# Mutating a minibinder against a DUF1493 family protein

The target is a DUF1493 family protein from Weeksellaceae.

Target sequence: MLHFKIINNPTEEDVILFFKQHGAYSDRDGIHTVLNTTDRDYLDLIEMFEEFFTIFNLIKNPEDFDVDKYFYEQTFSDFIKWLFCIKNKNLPVYPPITIAHMIEVVKRKEWFEPE

Starting binder: MVRLRGLPPEARREAVDSPKTRELYALRREMKSLALAVRASTDPDEIARNSAQIGRDLARMLEVMAQP

Every structure and binding outcome described here is a computational prediction, not a measurement.

## Round 1: L4H, R5L, K32L

Our model suggests that the binder mutations L4H, R5L and K32L greatly hinder recognition of the target. In the starting design, L4 nestles against target F49, F53 and F65, while R5 and K32 form salt bridges with target D66 and D41, respectively. The variant cannot be placed reliably. Losing hydrophobic packing or charge pairing could each be responsible, and the starting design remains the incumbent.

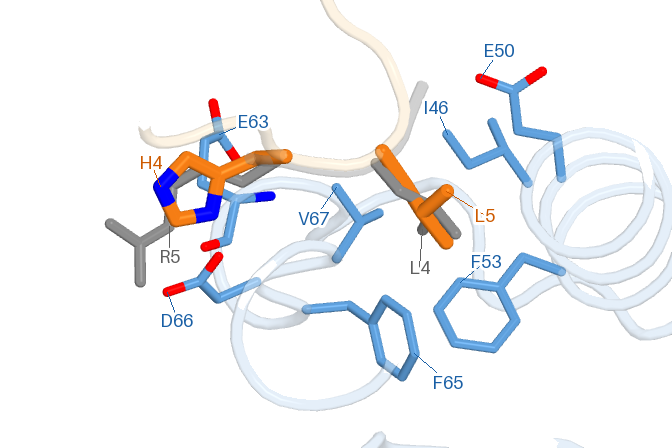
R5L and L4H near target E50, F53, F65 and D66, with old side chains gray, new ones orange and target residues blue. Dashes in these pictures mark polar contacts in a single prediction; the discussion ignores those that don't recur across predictions.

## Round 2: R28K

Due to R28K, the predicted interaction is reinforced, and the variant becomes the incumbent. In helix 2, R28 hydrogen-bonds to the backbone of target Q74 and rests on target F79. Lysine keeps both partners and adds a salt bridge to target D41.

The pose also shifts. The binder's N-terminal loop loses contacts around target E50 and F53, and R3 pairs with target E73. The gain may come from this rearrangement as much as from the lysine's own contacts.

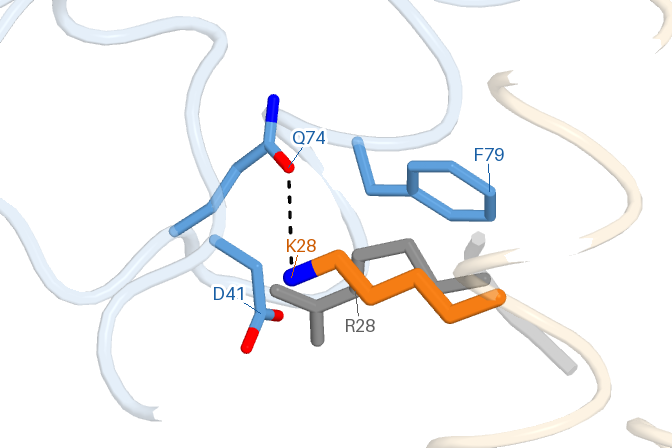
R28K beside target D41, Q74 and F79.

## Round 3: R5Y, Y25W, R29P

For the R5Y, Y25W, R29P variant, predicted affinity falls far below the incumbent's. R5 and R29 give up salt bridges to target D68 and D44, and a bulkier ring replaces the tyrosine against target L43. Proline may also distort helix 2, but no dependable pose emerges to distinguish these explanations.

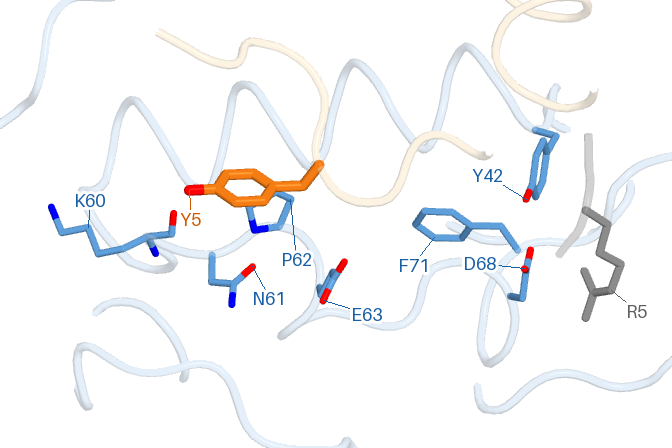
R5Y, laid onto the earlier pose, near target Y42, D68 and F71.

## Round 4: L4N, R29Y, L62F

If L4N, R29Y and L62F are introduced, the predicted verdict for binding is severe impairment. The pose shifts, and polar N4 loses leucine's hold on target Y42 and L43. Y29 trades the salt bridge with target D44 for a hydrogen bond to target D41. F62 still meets target F76, making the other two mutations likelier causes.

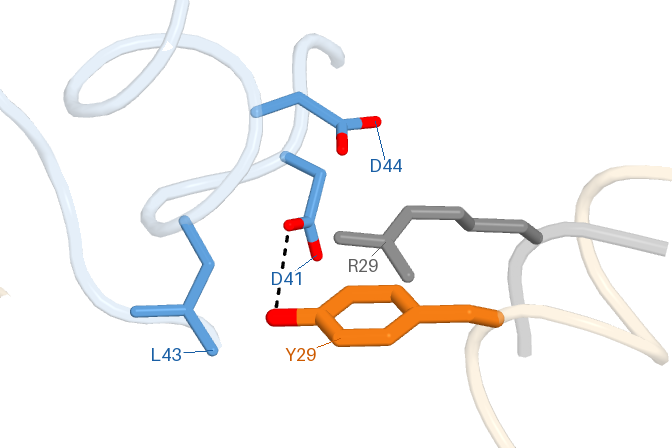
R29Y beside target D41, L43 and D44.

## Round 5: L36A

Our model suggests that L36A strongly hinders recognition. Leucine lies against target W82, whereas alanine makes no lasting contact. The pose shifts too, and R3 leaves target E73. Covering the tryptophan's broad ring apparently helps seat the whole binder.

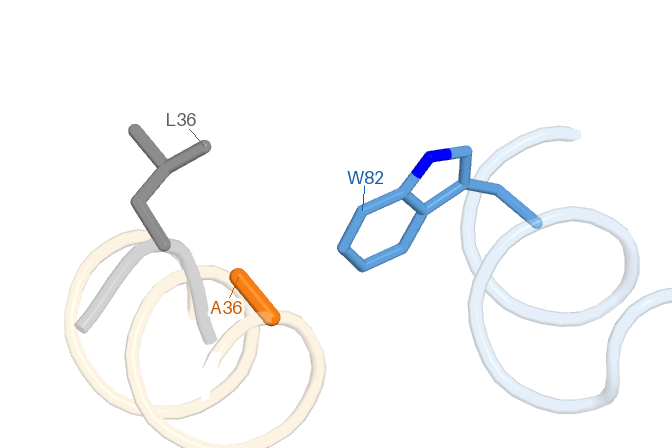
L36A beside target W82.

## Round 6: V16I, P44E

Due to V16I and P44E, the modelled interaction is reinforced, and both are carried forward. V16 touches target L43, and the larger isoleucine also reaches target I46. Binder R12 moves from target I46 and E50 to Y42 and V67. Binder position 44 has no stable contact before or after, so wider hydrophobic coverage is a plausible explanation, although neither mutation is tested alone.

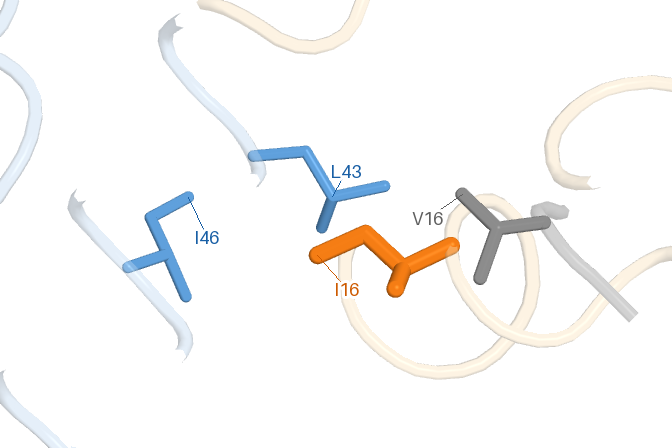
V16I beside target L43 and I46.

## Round 7: P9R, Y25I, K32A

For the P9R, Y25I, K32A variant, predicted affinity rises, making it the incumbent. P9 simply rests on target E63, while arginine adds a salt bridge to target E50, packing against P62 and a backbone hydrogen bond to E63. I25 keeps a nonpolar contact with target L43. A32 gives up target Q74 and F79 but retains W82. The new charge pair may outweigh these losses, though the credit cannot be divided.

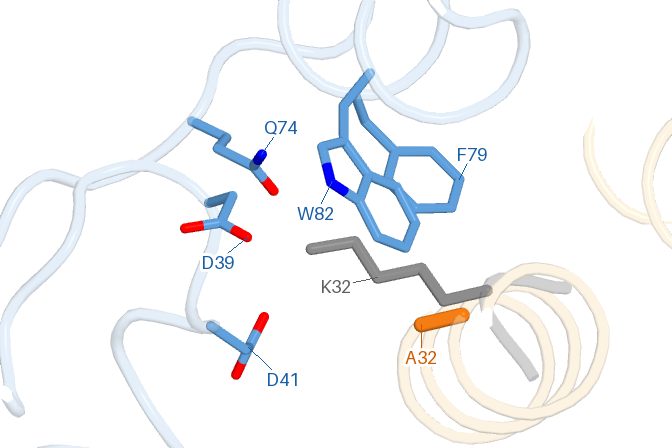
K32A near target D41, Q74, F79 and W82.

## Round 8: A35L

If A35L is introduced, binding is expected to be greatly impaired. Alanine sits against target W82. Leucine meets target L83 instead, and binder R39 loses its hydrogen bond to that residue's backbone. The space beside the tryptophan seems too tight for leucine.

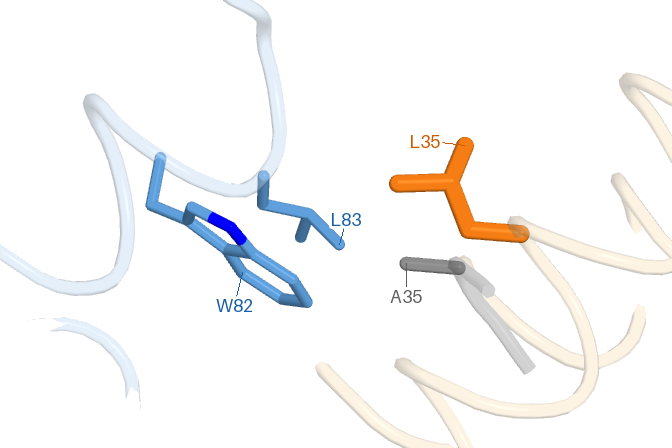
A35L beside target W82 and L83.

## Round 9: L4F, I25M, R29E

Our model suggests that L4F, I25M and R29E severely hinder recognition. R29 pairs with target D44 and E47, which would probably repel a glutamate. The other mutations reshape side chains that cover target L43. Without a trustworthy pose, the cause remains uncertain.

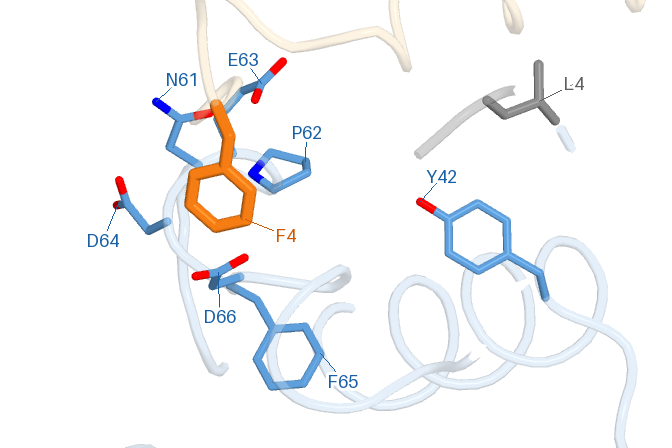
L4F, laid onto the earlier pose, near target Y42, P62 and F65.

## Round 10: R3T, M65Y

Due to R3T and M65Y, the predicted interaction is badly undermined. R3 forms a salt bridge with target E73 and hydrogen-bonds to the target backbone at E73 and Q74. Short, neutral threonine only grazes that glutamate. Y65 preserves the contact with target F76, so the lost arginine is the likelier cause.

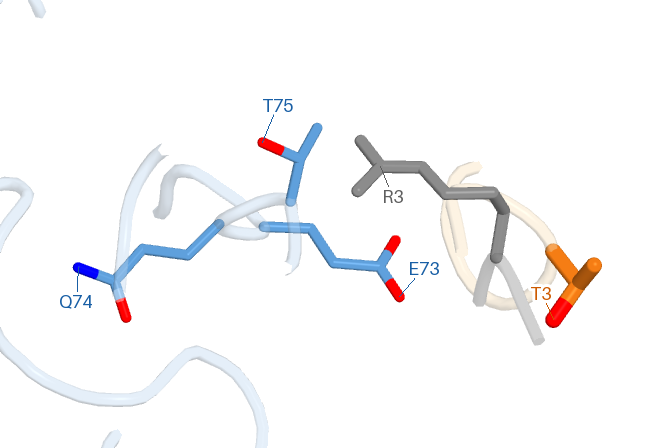
R3T beside target E73, Q74 and T75.

## Round 11: G6R

For the G6R variant, computed affinity falls steeply relative to the incumbent. Glycine's backbone hydrogen-bonds to target D68. Arginine gains salt bridges with target D68 and E73, but the pose shifts and R3 loses its hold on the latter. The arginines may compete, or the loop may need glycine's flexibility.

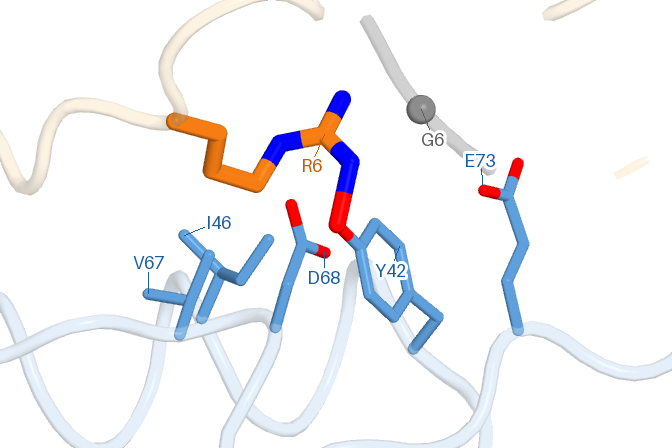
G6R near target Y42, D68 and E73, with the old binder laid onto the new pose.

## Round 12: L4R, R29E

If L4R and R29E are introduced, the prediction is a large impairment of binding. L4R puts a charge where leucine covers target Y42 and L43, and R29E reverses the charge facing target D44 and E47. Both look chemically mismatched, though the variant yields no reliable pose to confirm it.

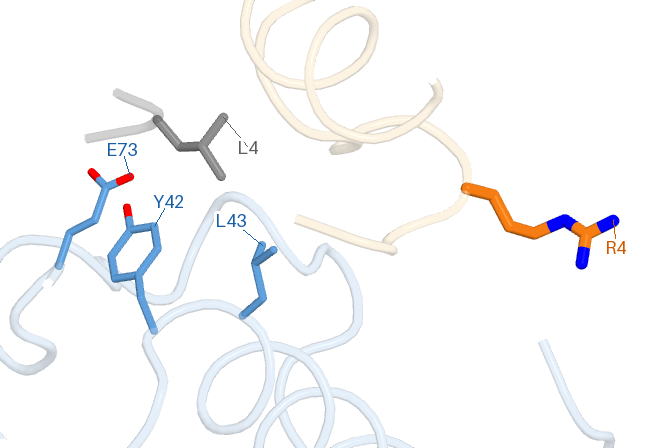
L4R, laid onto the earlier pose, near target Y42, L43 and E73.

## Round 13: L4I, P8S, K28R

Our model suggests that L4I, P8S and K28R greatly hinder recognition. Residue 4 moves from target Y42 and L43 to the patch around F49 and F53, while binder R3 releases target E73. S8 loses only a glancing contact, and R28 keeps all of lysine's partners, which points to the displaced loop.

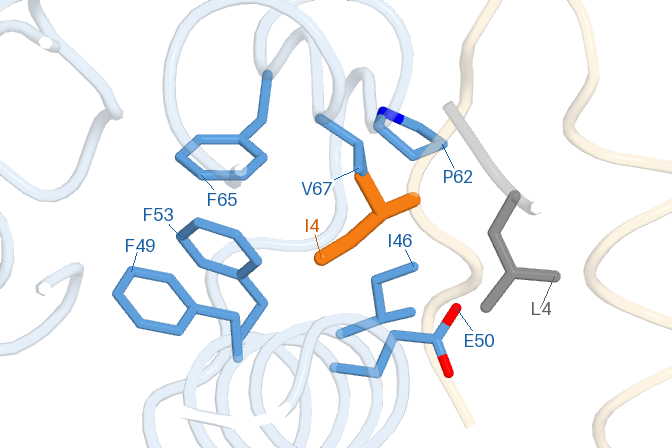
L4I near target F49, F53 and F65, with the old binder laid onto the new pose.

## Round 14: R3I, I16Q, L62A

Due to R3I, I16Q and L62A, the modelled interaction is sharply undermined. I3 cannot form arginine's salt bridge with target E73, A62 falls short of target F76, and L4 loses its packing as the pose shifts. A new hydrogen bond from Q16 to target E73 appears to be poor compensation.

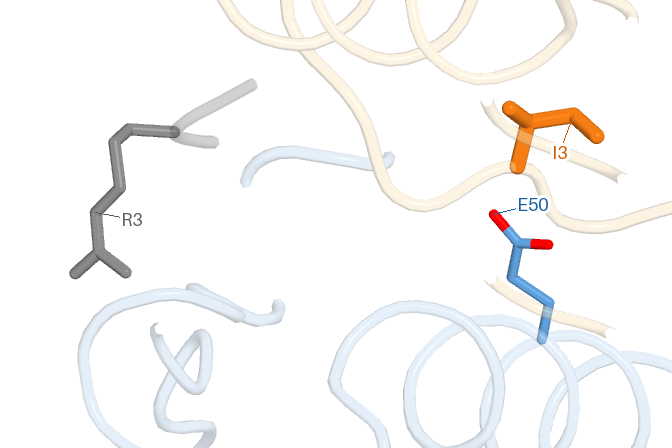
R3I near target E50, with the old binder laid onto the new pose.

## Round 15: R3K, L4F, N50M

For the R3K, L4F, N50M variant, predicted affinity drops far below the incumbent's. K3 loses target E73 despite keeping its charge, binder F4 settles among target F49, F53 and F65, and R5 leaves target D68. Binder position 50 stays off the interface. Loop displacement again seems costly.

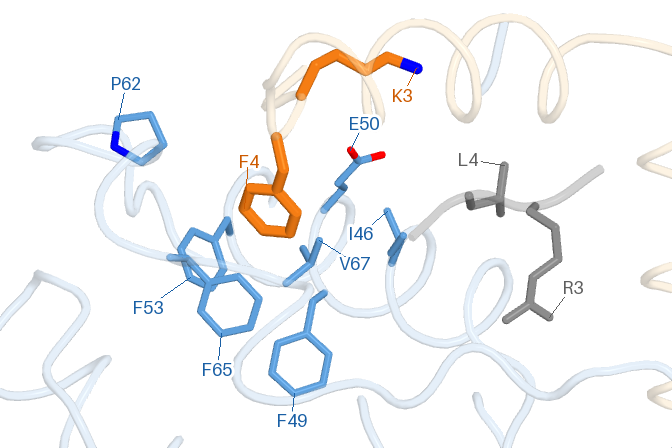
L4F and R3K near target F49, E50 and F53, with the old binder laid onto the new pose.

## Round 16: I25V

If I25V is introduced, the computed verdict is a major impairment of binding. Valine, one carbon smaller, still touches target L43. Elsewhere, L4 loses target Y42, and R3 and R9 shed hydrogen bonds, but other contacts form. These changes do not clearly explain so large an effect.

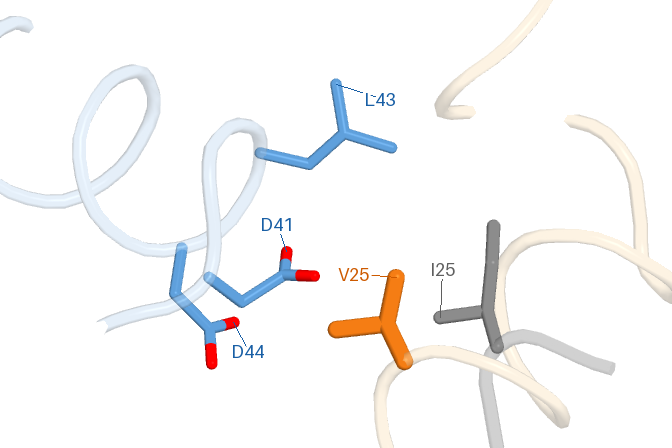
I25V beside target D41, L43 and D44.

## Round 17: R9Q

Our model suggests that R9Q strongly hinders recognition. Neutral glutamine retains neither the salt bridge to target E50 nor the contacts with target P62 and E63. The pose shifts and R3 leaves target E73, suggesting that R9 also helps position the neighbouring loop.

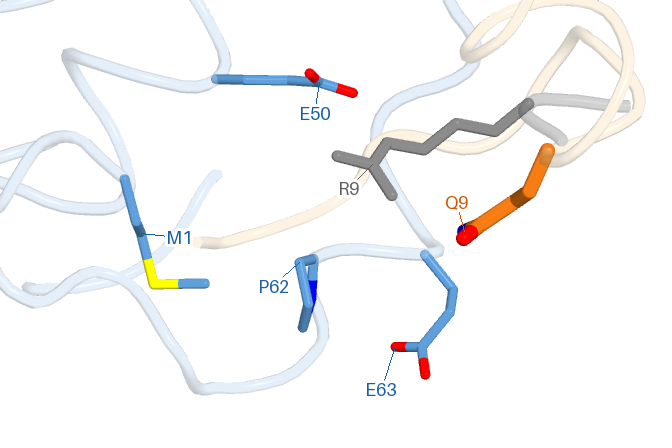
R9Q near target M1, E50, P62 and E63.

## Round 18: V2R, A35G, L36A

Due to V2R, A35G and L36A, the predicted interaction is heavily undermined. Residue 2 only brushes target E73 in either form, while G35 and A36 both lose target W82. Uncovering this ring is the probable cause, consistent with L36A alone.

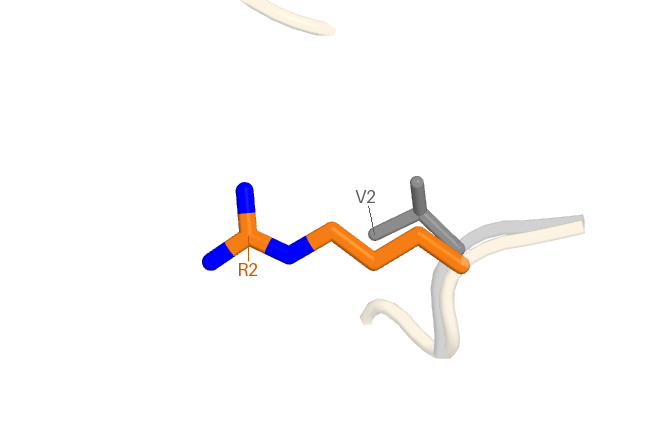
V2R, with no target residue close enough to be drawn.

## The final design

The best design is the incumbent from round 7. It carries P9R, V16I, Y25I, R28K, K32A and P44E, and is predicted to bind far better than the starting design, with a confidently modelled interface.

Final binder: MVRLRGLPREARREAIDSPKTRELIALKREMASLALAVRASTDEDEIARNSAQIGRDLARMLEVMAQP

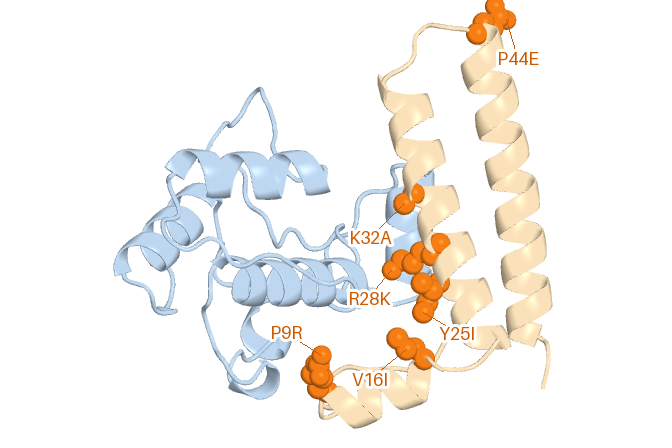
The final complex, with the target pale blue, the binder pale orange and side chains that differ from the start as orange spheres.

## What this target wants from a binder

The predictions favor positive side chains facing the target's acidic residues: binder R3 with target E73, R5 with D68, R9 with E50, K28 with D41, and R29 with D44 and E47. Single mutations support arginine at position 9 and lysine at 28 most directly. The favored loop arrangement keeps binder G6 and places L4 on target Y42 and L43.

They also favor closely fitted nonpolar side chains. Binder I25 covers target L43, while small A32 and A35 join the larger L36 against target W82, where binder R39 bonds to the backbone. In helix 3, I54 and L58 cover target I80, L83 and F84, and M61, L62 and M65 surround target F76.

The predictions disfavor shrinking binder positions 25 or 36, putting leucine at 35 and putting arginine at 6. Every variant replacing R3, L4, R5 or R29 also fares far worse, although always alongside other mutations. New contacts offer no predicted benefit in the variants where the loop loses R3's grip on target E73.